Interviewer: The target is a cupin type-2 domain-containing protein, with this sequence: MFRTLMIASAMTVCATGAMAEGLVITKNGDRAGMMGSPDLFTGDVYVEMVFENKDPFVVNSGKVTFMPGARSNWHTHPAGQMLIVTEGTGWVQEEGKEKHVMQPGDVVWCPPGVKHWHGATDTTSVTHYAVQQFEDGKNVEWLEPVTDAQFTE

The starting minibinder is: MSEEVRRALRMGGFDPEKLERFEESELFNDEAAEAYYAAAEALEEEGSYKPLLDFAEDIVKELK

The predicted pose of the binder on its target:
């Protein structure tokens, strides 16, 4: 009587797991801010980088405050840009179109490839979040400064 | 890569992680390193973004 007990081979689970990151909270006040470069902005602009992209979420975001008279250069975004206005009053303009007022609670969608600028008014400041996606490692094409004549038109 | 350079790249619209990978690669030869360090110096000493953003543009095009 030779009954061999067939034990199903033990499943050797080789636990070679990468540790998943948990929830990350960056507190207000823990982000370094910087003045906007005169290569990219006219006037006084304060920029806080509020979100660094994390694969597969390839979004970058800044909180941007423009003092009166300050504005971005003309620019485009390969994947578009969303502006979320939180304080003050500002302007936004697509090339060749009328300038528009933006105010707290407004959301501005700048479609891919649309040449535009945004910033304060001549007499008010504005704060907005800017949210844009990377495409091939780049999320913006910076162009020429907005002249004083263009700004006040 | 310094935090100042990283923030400038992000403000200019570039993903610093791609440039860090380039820095760690065999493509980061002596010529590329010289250009990068000159660009970083221009940013840190003069506040000039253009050399760094020009460098980043070349890298992004090369990695395509």
């Amino acid at each position: 009587m030779f009954r061999t007990l067939m034990i199903a081979s033990a499943m050797t689970v080789c636990a070679t797991g990468a540790m998943a990151e948990g929830l990350v909270i960056t507190k207000n006040g823990d982000r370094a801010g910087m003045m906007g470069s005169p290569d990219l902005f006219t006037g006084d602009v304060y920029v806080e980088m509020v979100f660094e992209n994390k694969d597969p979420f390839v979004v970058n975001s800044g909180k941007v405050t423009f003092m009166p008279g300050a504005r971005s250069n003309w620019h485009t975004h390969p994947a578009g840009q969303m502006l979320i206005v939180t304080e003050g009053t500002g302007w936004v303009q697509e090339e060749g179109k009328e300038k528009h007022v933006m105010q707290p609670g407004d959301v501005v969608w700048c479609p891919p490839g649309v040449k535009h600028w945004h910033g304060a008014t001549d007499t008010t400041s504005v704060t907005h979040y800017a949210v844009q996606q990377f495409e091939d490692g780049k999320n913006v094409e910076w162009l020429e400064p907005v002249t004083d004549a263009q700004f006040t038109e | 890569m310094s935090e100042e350079v990283r923030r400038a790249l992000r403000m200019g619209g570039f993903d610093p992680e791609k440039l860090e990978r380039f820095e760690e690669s065999e493509l980061f030869n002596d010529e590329a390193a010289e250009a990068y360090y000159a660009a970083a110096e221009a940013l840190e000493e003069e506040g000039s973004y253009k050399p760094l953003l020009d460098f980043a543009e070349d890298i992004v095009k090369e990695l395509k």

Designer: Every structure and change in binding here is computed, not measured.

Interviewer: I'm deciding whether to order the variant with G13->K, F14->E and L53->I. Does it bind better or worse than the starting design?

Designer: Far worse, by prediction. Originally, the binder's G13 shares a backbone hydrogen bond with target N139, F14 rests against target K138, and L53 grazes target L40. The variant has no reliable docking arrangement, so I can't single out a cause.

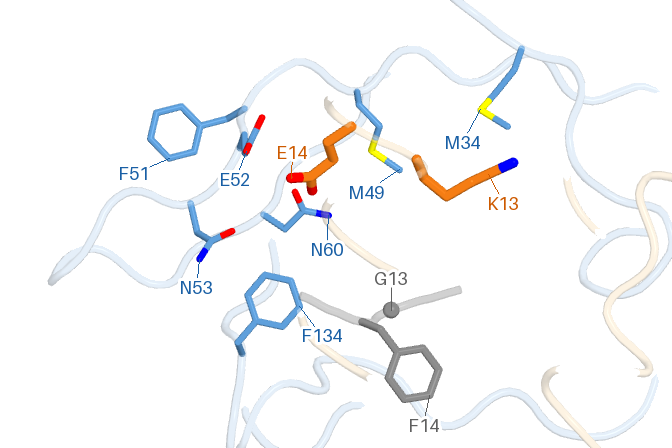
G13->K and F14->E overlaid on the earlier pose near target E52, N53 and F134, with old side chains gray, new ones orange and target residues blue. Here and below, any dashes link polar atoms that lie close in one sampled model; only those that persist from model to model count as bonds in the text.

Interviewer: Does G12->A make the association less stable?

Designer: Yes, it is predicted to. Glycine only brushes target L40, V140 and W142. Alanine's backbone hydrogen-bonds to W142, but the binder's M11 loses its own bond to W142 and its packing on L40. Even a methyl group may disturb this corner.

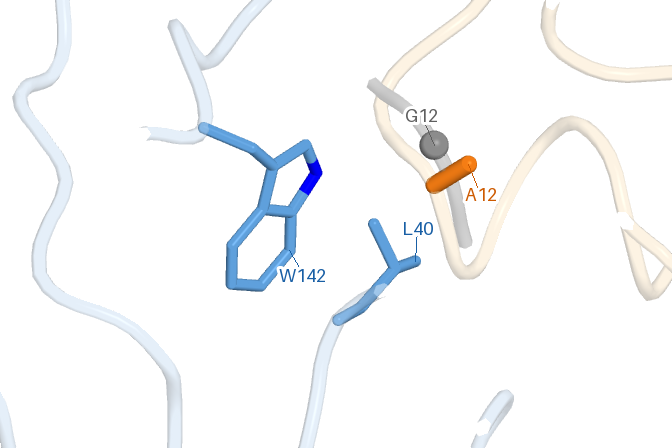
G12->A beside target L40 and W142.

Interviewer: Would you classify binding with V60->L as increased, decreased or unchanged?

Designer: Essentially unchanged in the prediction. Valine skims target D136 and G137, while the longer leucine settles against G137, apparently to little benefit.

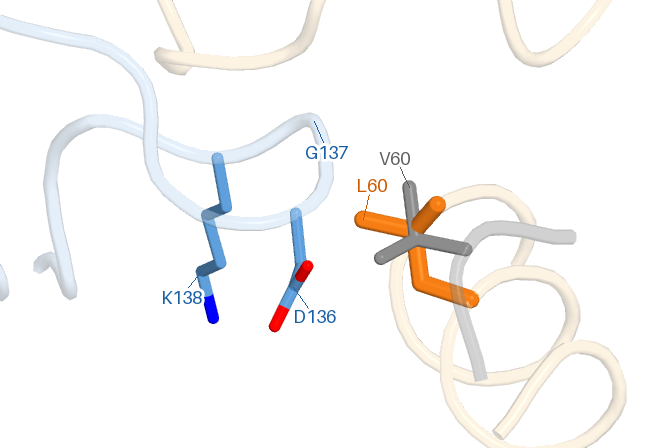
V60->L beside target D136, G137 and K138.

Interviewer: Should F14->Y go into affinity maturation?

Designer: It's optional, as predicted binding is about the same. Either ring lies against target K138, although with tyrosine the binder's M11 loses its backbone bond to target W142. The starting design remains the running best.

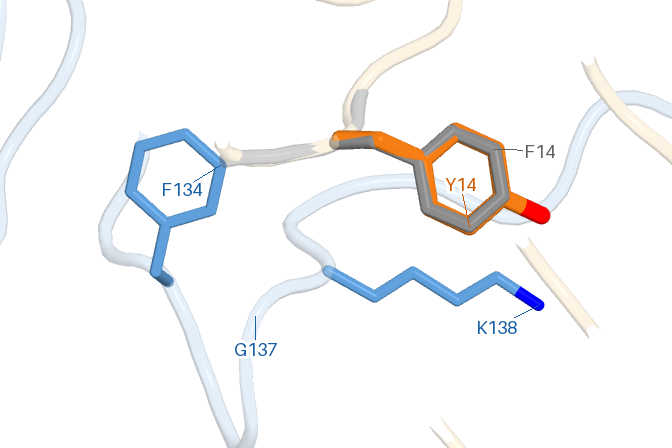
F14->Y beside target F134, G137 and K138.

Interviewer: Would I regret ordering R7->F?

Designer: No, predicted binding improves. Arginine packs only on target M34, whereas phenylalanine also reaches V47 and M49. These nonpolar strand residues probably suit a ring better than a charged group. The pose shifts, moving the binder's M11 from M34 to M49 and costing its R10 the hydrogen bonds to target N53 and N60. This becomes the running best.

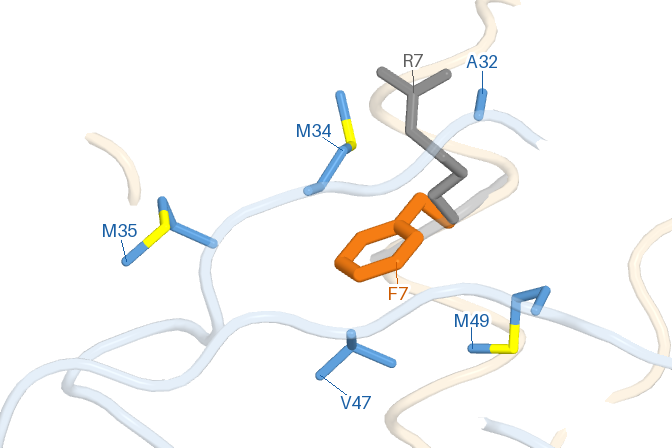
R7->F beside target M34, V47 and M49.

Interviewer: With R10->F, F14->Y and K64->Q together, does it bind more tightly than the running best?

Designer: Yes, more tightly by prediction. Phenylalanine at 10 keeps arginine's packing on target M49 and E52 and extends across N60, S61 and G62. It gives up the salt bridge to E52, but the binder's R6 forms one instead. Y14 adds a hydrogen bond to target K138, and Q64 sits closer against target D136. I can't apportion the credit, though F14->Y alone did little earlier. All three join F7 in the new running best.

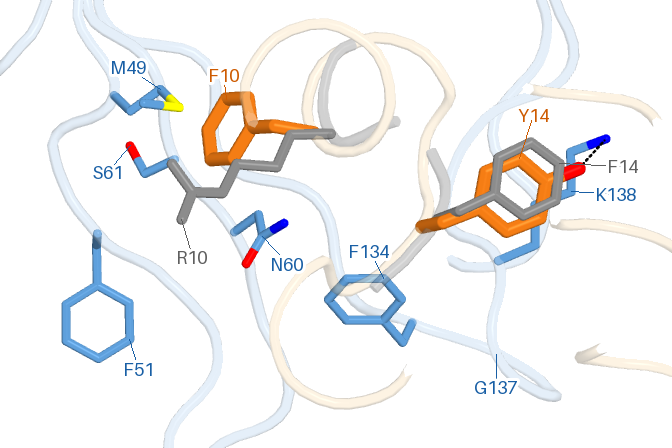
R10->F and F14->Y with target M49, N60, S61 and K138.

Interviewer: Suppose I order G13->R, D15->E and V60->Q together. Better or worse?

Designer: Predicted binding drops sharply. In the running best, G13 bonds to target N139's backbone, D15 hydrogen-bonds to target N53 and packs on F134, and V60 meets target G137. The variant can't be placed with confidence. Losing the loop glycine is a suspect, but either other mutation could contribute.

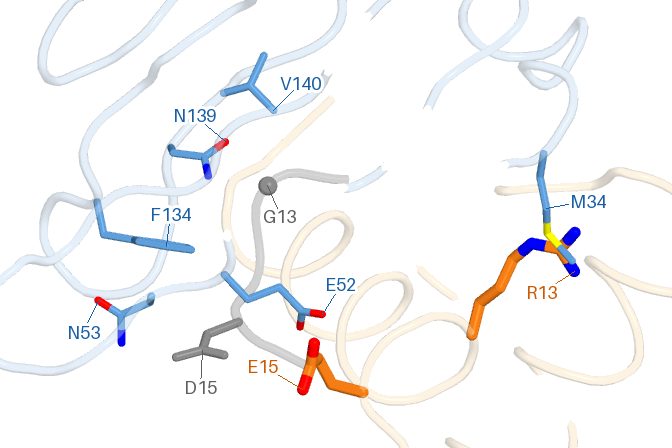
G13->R and D15->E overlaid on the earlier pose near target N53, F134 and N139.

Interviewer: Does combining E3->D, G13->M and K18->R make the association less stable?

Designer: Yes, far less stable in the model. Beforehand, E3 packs on target M34 and K18 has no lasting contact. Again no trustworthy pose emerges. The other two swaps are conservative, which adds to my suspicion of position 13. Glycine allows backbone shapes that other residues resist, and the bond to target N139 may need one.

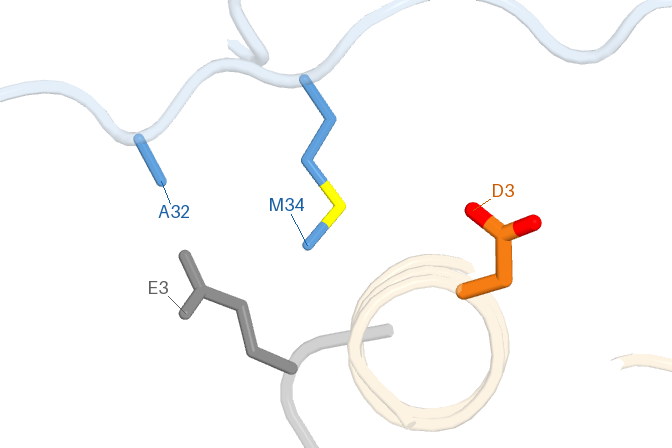
E3->D overlaid on the earlier pose near target A32 and M34.

Interviewer: How would you classify the effect of D15->S?

Designer: Predicted binding is about unchanged. Serine keeps both the hydrogen bond to target N53 and the packing on F134, so the negative charge seems dispensable. A new salt bridge from the binder's K18 to target D55 brings no evident net gain.

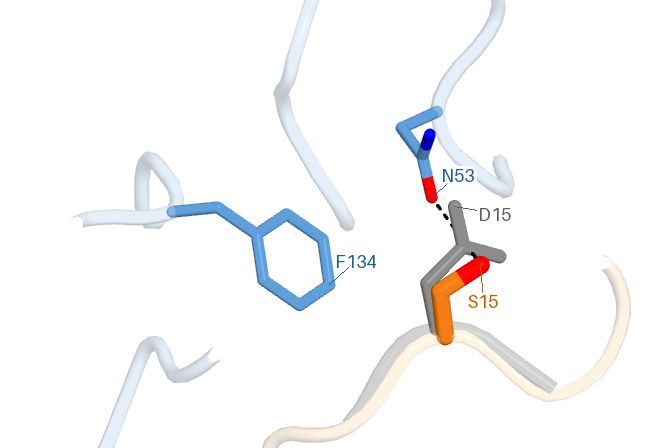
D15->S beside target N53 and F134, with the old binder overlaid on the new pose.

Interviewer: Does M11->Q belong in affinity maturation?

Designer: No, it is expected to undermine binding. Methionine nestles against target L40, F41 and V47. Glutamine keeps the backbone bond to W142 but trades that packing for hydrogen bonds to the backbone of target M35 and S37. Those probably can't repay the lost hydrophobic contact and the cost of stripping water from an amide.

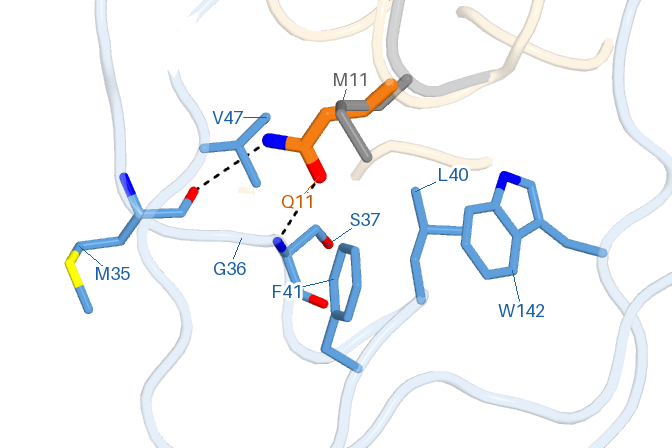
M11->Q among target M35, S37, L40, F41, V47 and W142.

Interviewer: Is E4->R something I'd regret?

Designer: Not really, since modelled binding holds level. Glutamate hardly reaches target M34, and arginine leans on it. Neither forms a salt bridge with the target, which may be why reversing the charge matters so little.

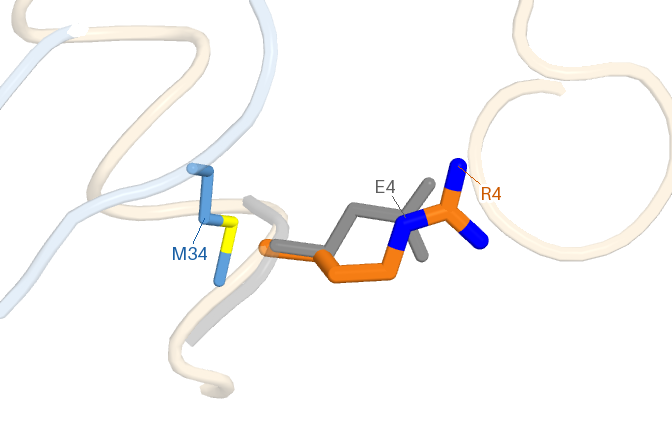
E4->R beside target M34.

Interviewer: Does the F10->I variant bind more tightly than the running best?

Designer: No, about as tightly, by prediction. Isoleucine holds on to target M49 and E52 but loses N60, S61 and G62. The ring's extra reach therefore seems inessential, which cautions against crediting it for the earlier combined gain.

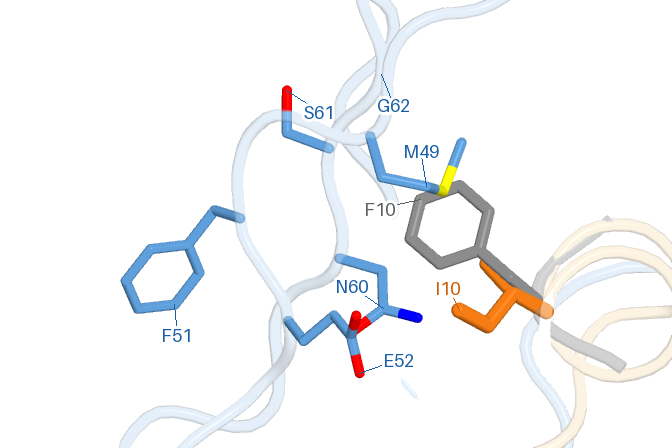
F10->I near target M49, E52, N60, S61 and G62.

Interviewer: If I order F7->W, F10->K and E57->R together, is that better or worse?

Designer: Neither, as the prediction is about the same. Tryptophan retains target M34, V47 and M49 and adds A32 and G33. Lysine packs on M49 and E52, leaves N60 through G62, and takes over the E52 salt bridge from the binder's R6. Arginine at 57 loses glutamate's salt bridge to target K138. Gains and losses may cancel here.

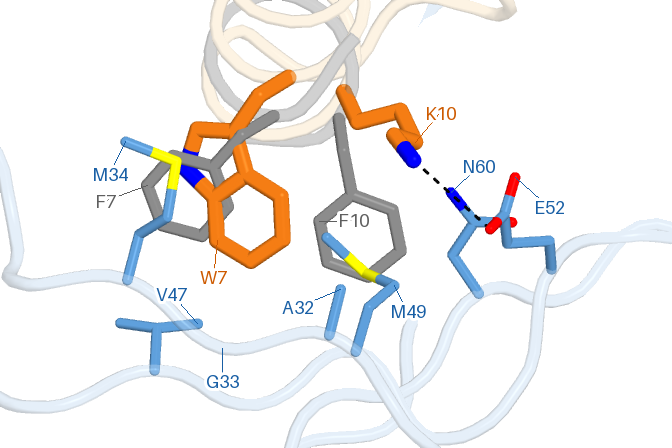
F7->W and F10->K with target A32, M34, V47, M49 and E52.

Interviewer: Is the association less stable with G12->W?

Designer: Yes, the computed association weakens. Where glycine makes only glancing contact, tryptophan packs on target S37 and L40 and bonds to K138 through its backbone. Meanwhile the binder's Y14 loses its hydrogen bond to K138, F10 leaves target E52, and Y49 leaves target S37. As with alanine, a side chain here seems to unsettle other contacts.

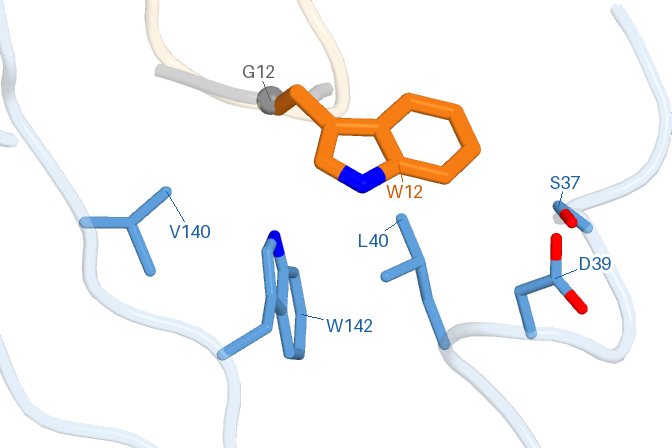
G12->W near target S37, L40, V140 and W142.

Interviewer: And F7->I: increased, decreased or unchanged?

Designer: Decreased, and by a large predicted margin. Isoleucine keeps target M34 and M49 and picks up A32 and G33, but misses V47. The binder's M11 also loses target F41, and its Y49 no longer packs on target D39. Phenylalanine and tryptophan both reach V47, while arginine and isoleucine don't, so I infer that shape and reach matter as well as hydrophobicity.

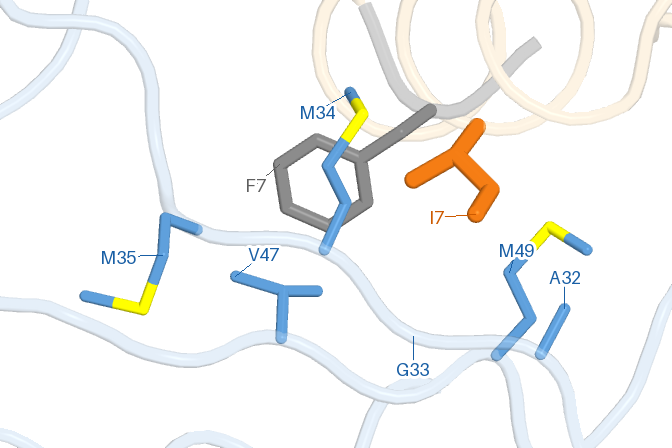
F7->I near target A32, M34, V47 and M49.

Interviewer: Should Q64->Y go into affinity maturation?

Designer: It's optional, with predicted binding roughly unaffected. Glutamine packs on target D136, and tyrosine adds G137. As at binder position 60, more contact with this loop seems to earn little.

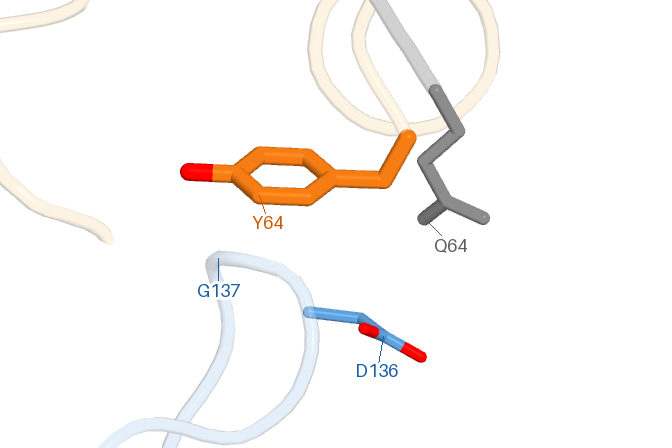
Q64->Y beside target D136 and G137, with the old binder overlaid on the new pose.

Interviewer: Which design comes out best overall?

Designer: The one carrying R7->F, R10->F, F14->Y and K64->Q. It has a confidently modelled interface and is predicted to bind far better than the start. Its sequence is: MSEEVRFALFMGGYDPEKLERFEESELFNDEAAEAYYAAAEALEEEGSYKPLLDFAEDIVKELQ

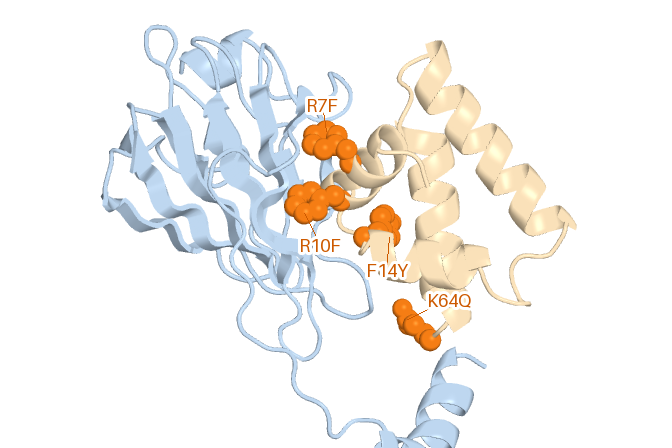
The final complex, with the target pale blue, the binder pale orange and side chains that differ from the start as orange spheres.

Interviewer: So what does this target want from a binder?

Designer: The predictions favor a hydrophobic center on the binder's first helix: an aromatic ring at 7 covering target M34, V47 and M49, and methionine at 11 against target L40, F41 and V47. Position 10 packs on target M49 and E52, with isoleucine serving about as well as phenylalanine.

They also favor glycine at 12 and probably at 13, though 13 never changes alone. Phenylalanine or tyrosine at 14 suits target K138, and aspartate or serine at 15 suits target N53. Around these, the best design pairs its R6 with target E52, its E57 with target K138 and its Y49 with target S37, D39 and L40, but none of those positions is tested alone.

What the predictions disfavor is isoleucine or arginine at 7, a polar amide at 11 and replacing either glycine. Extra bulk at 4, 60 or 64 adds contact with no clear predicted gain.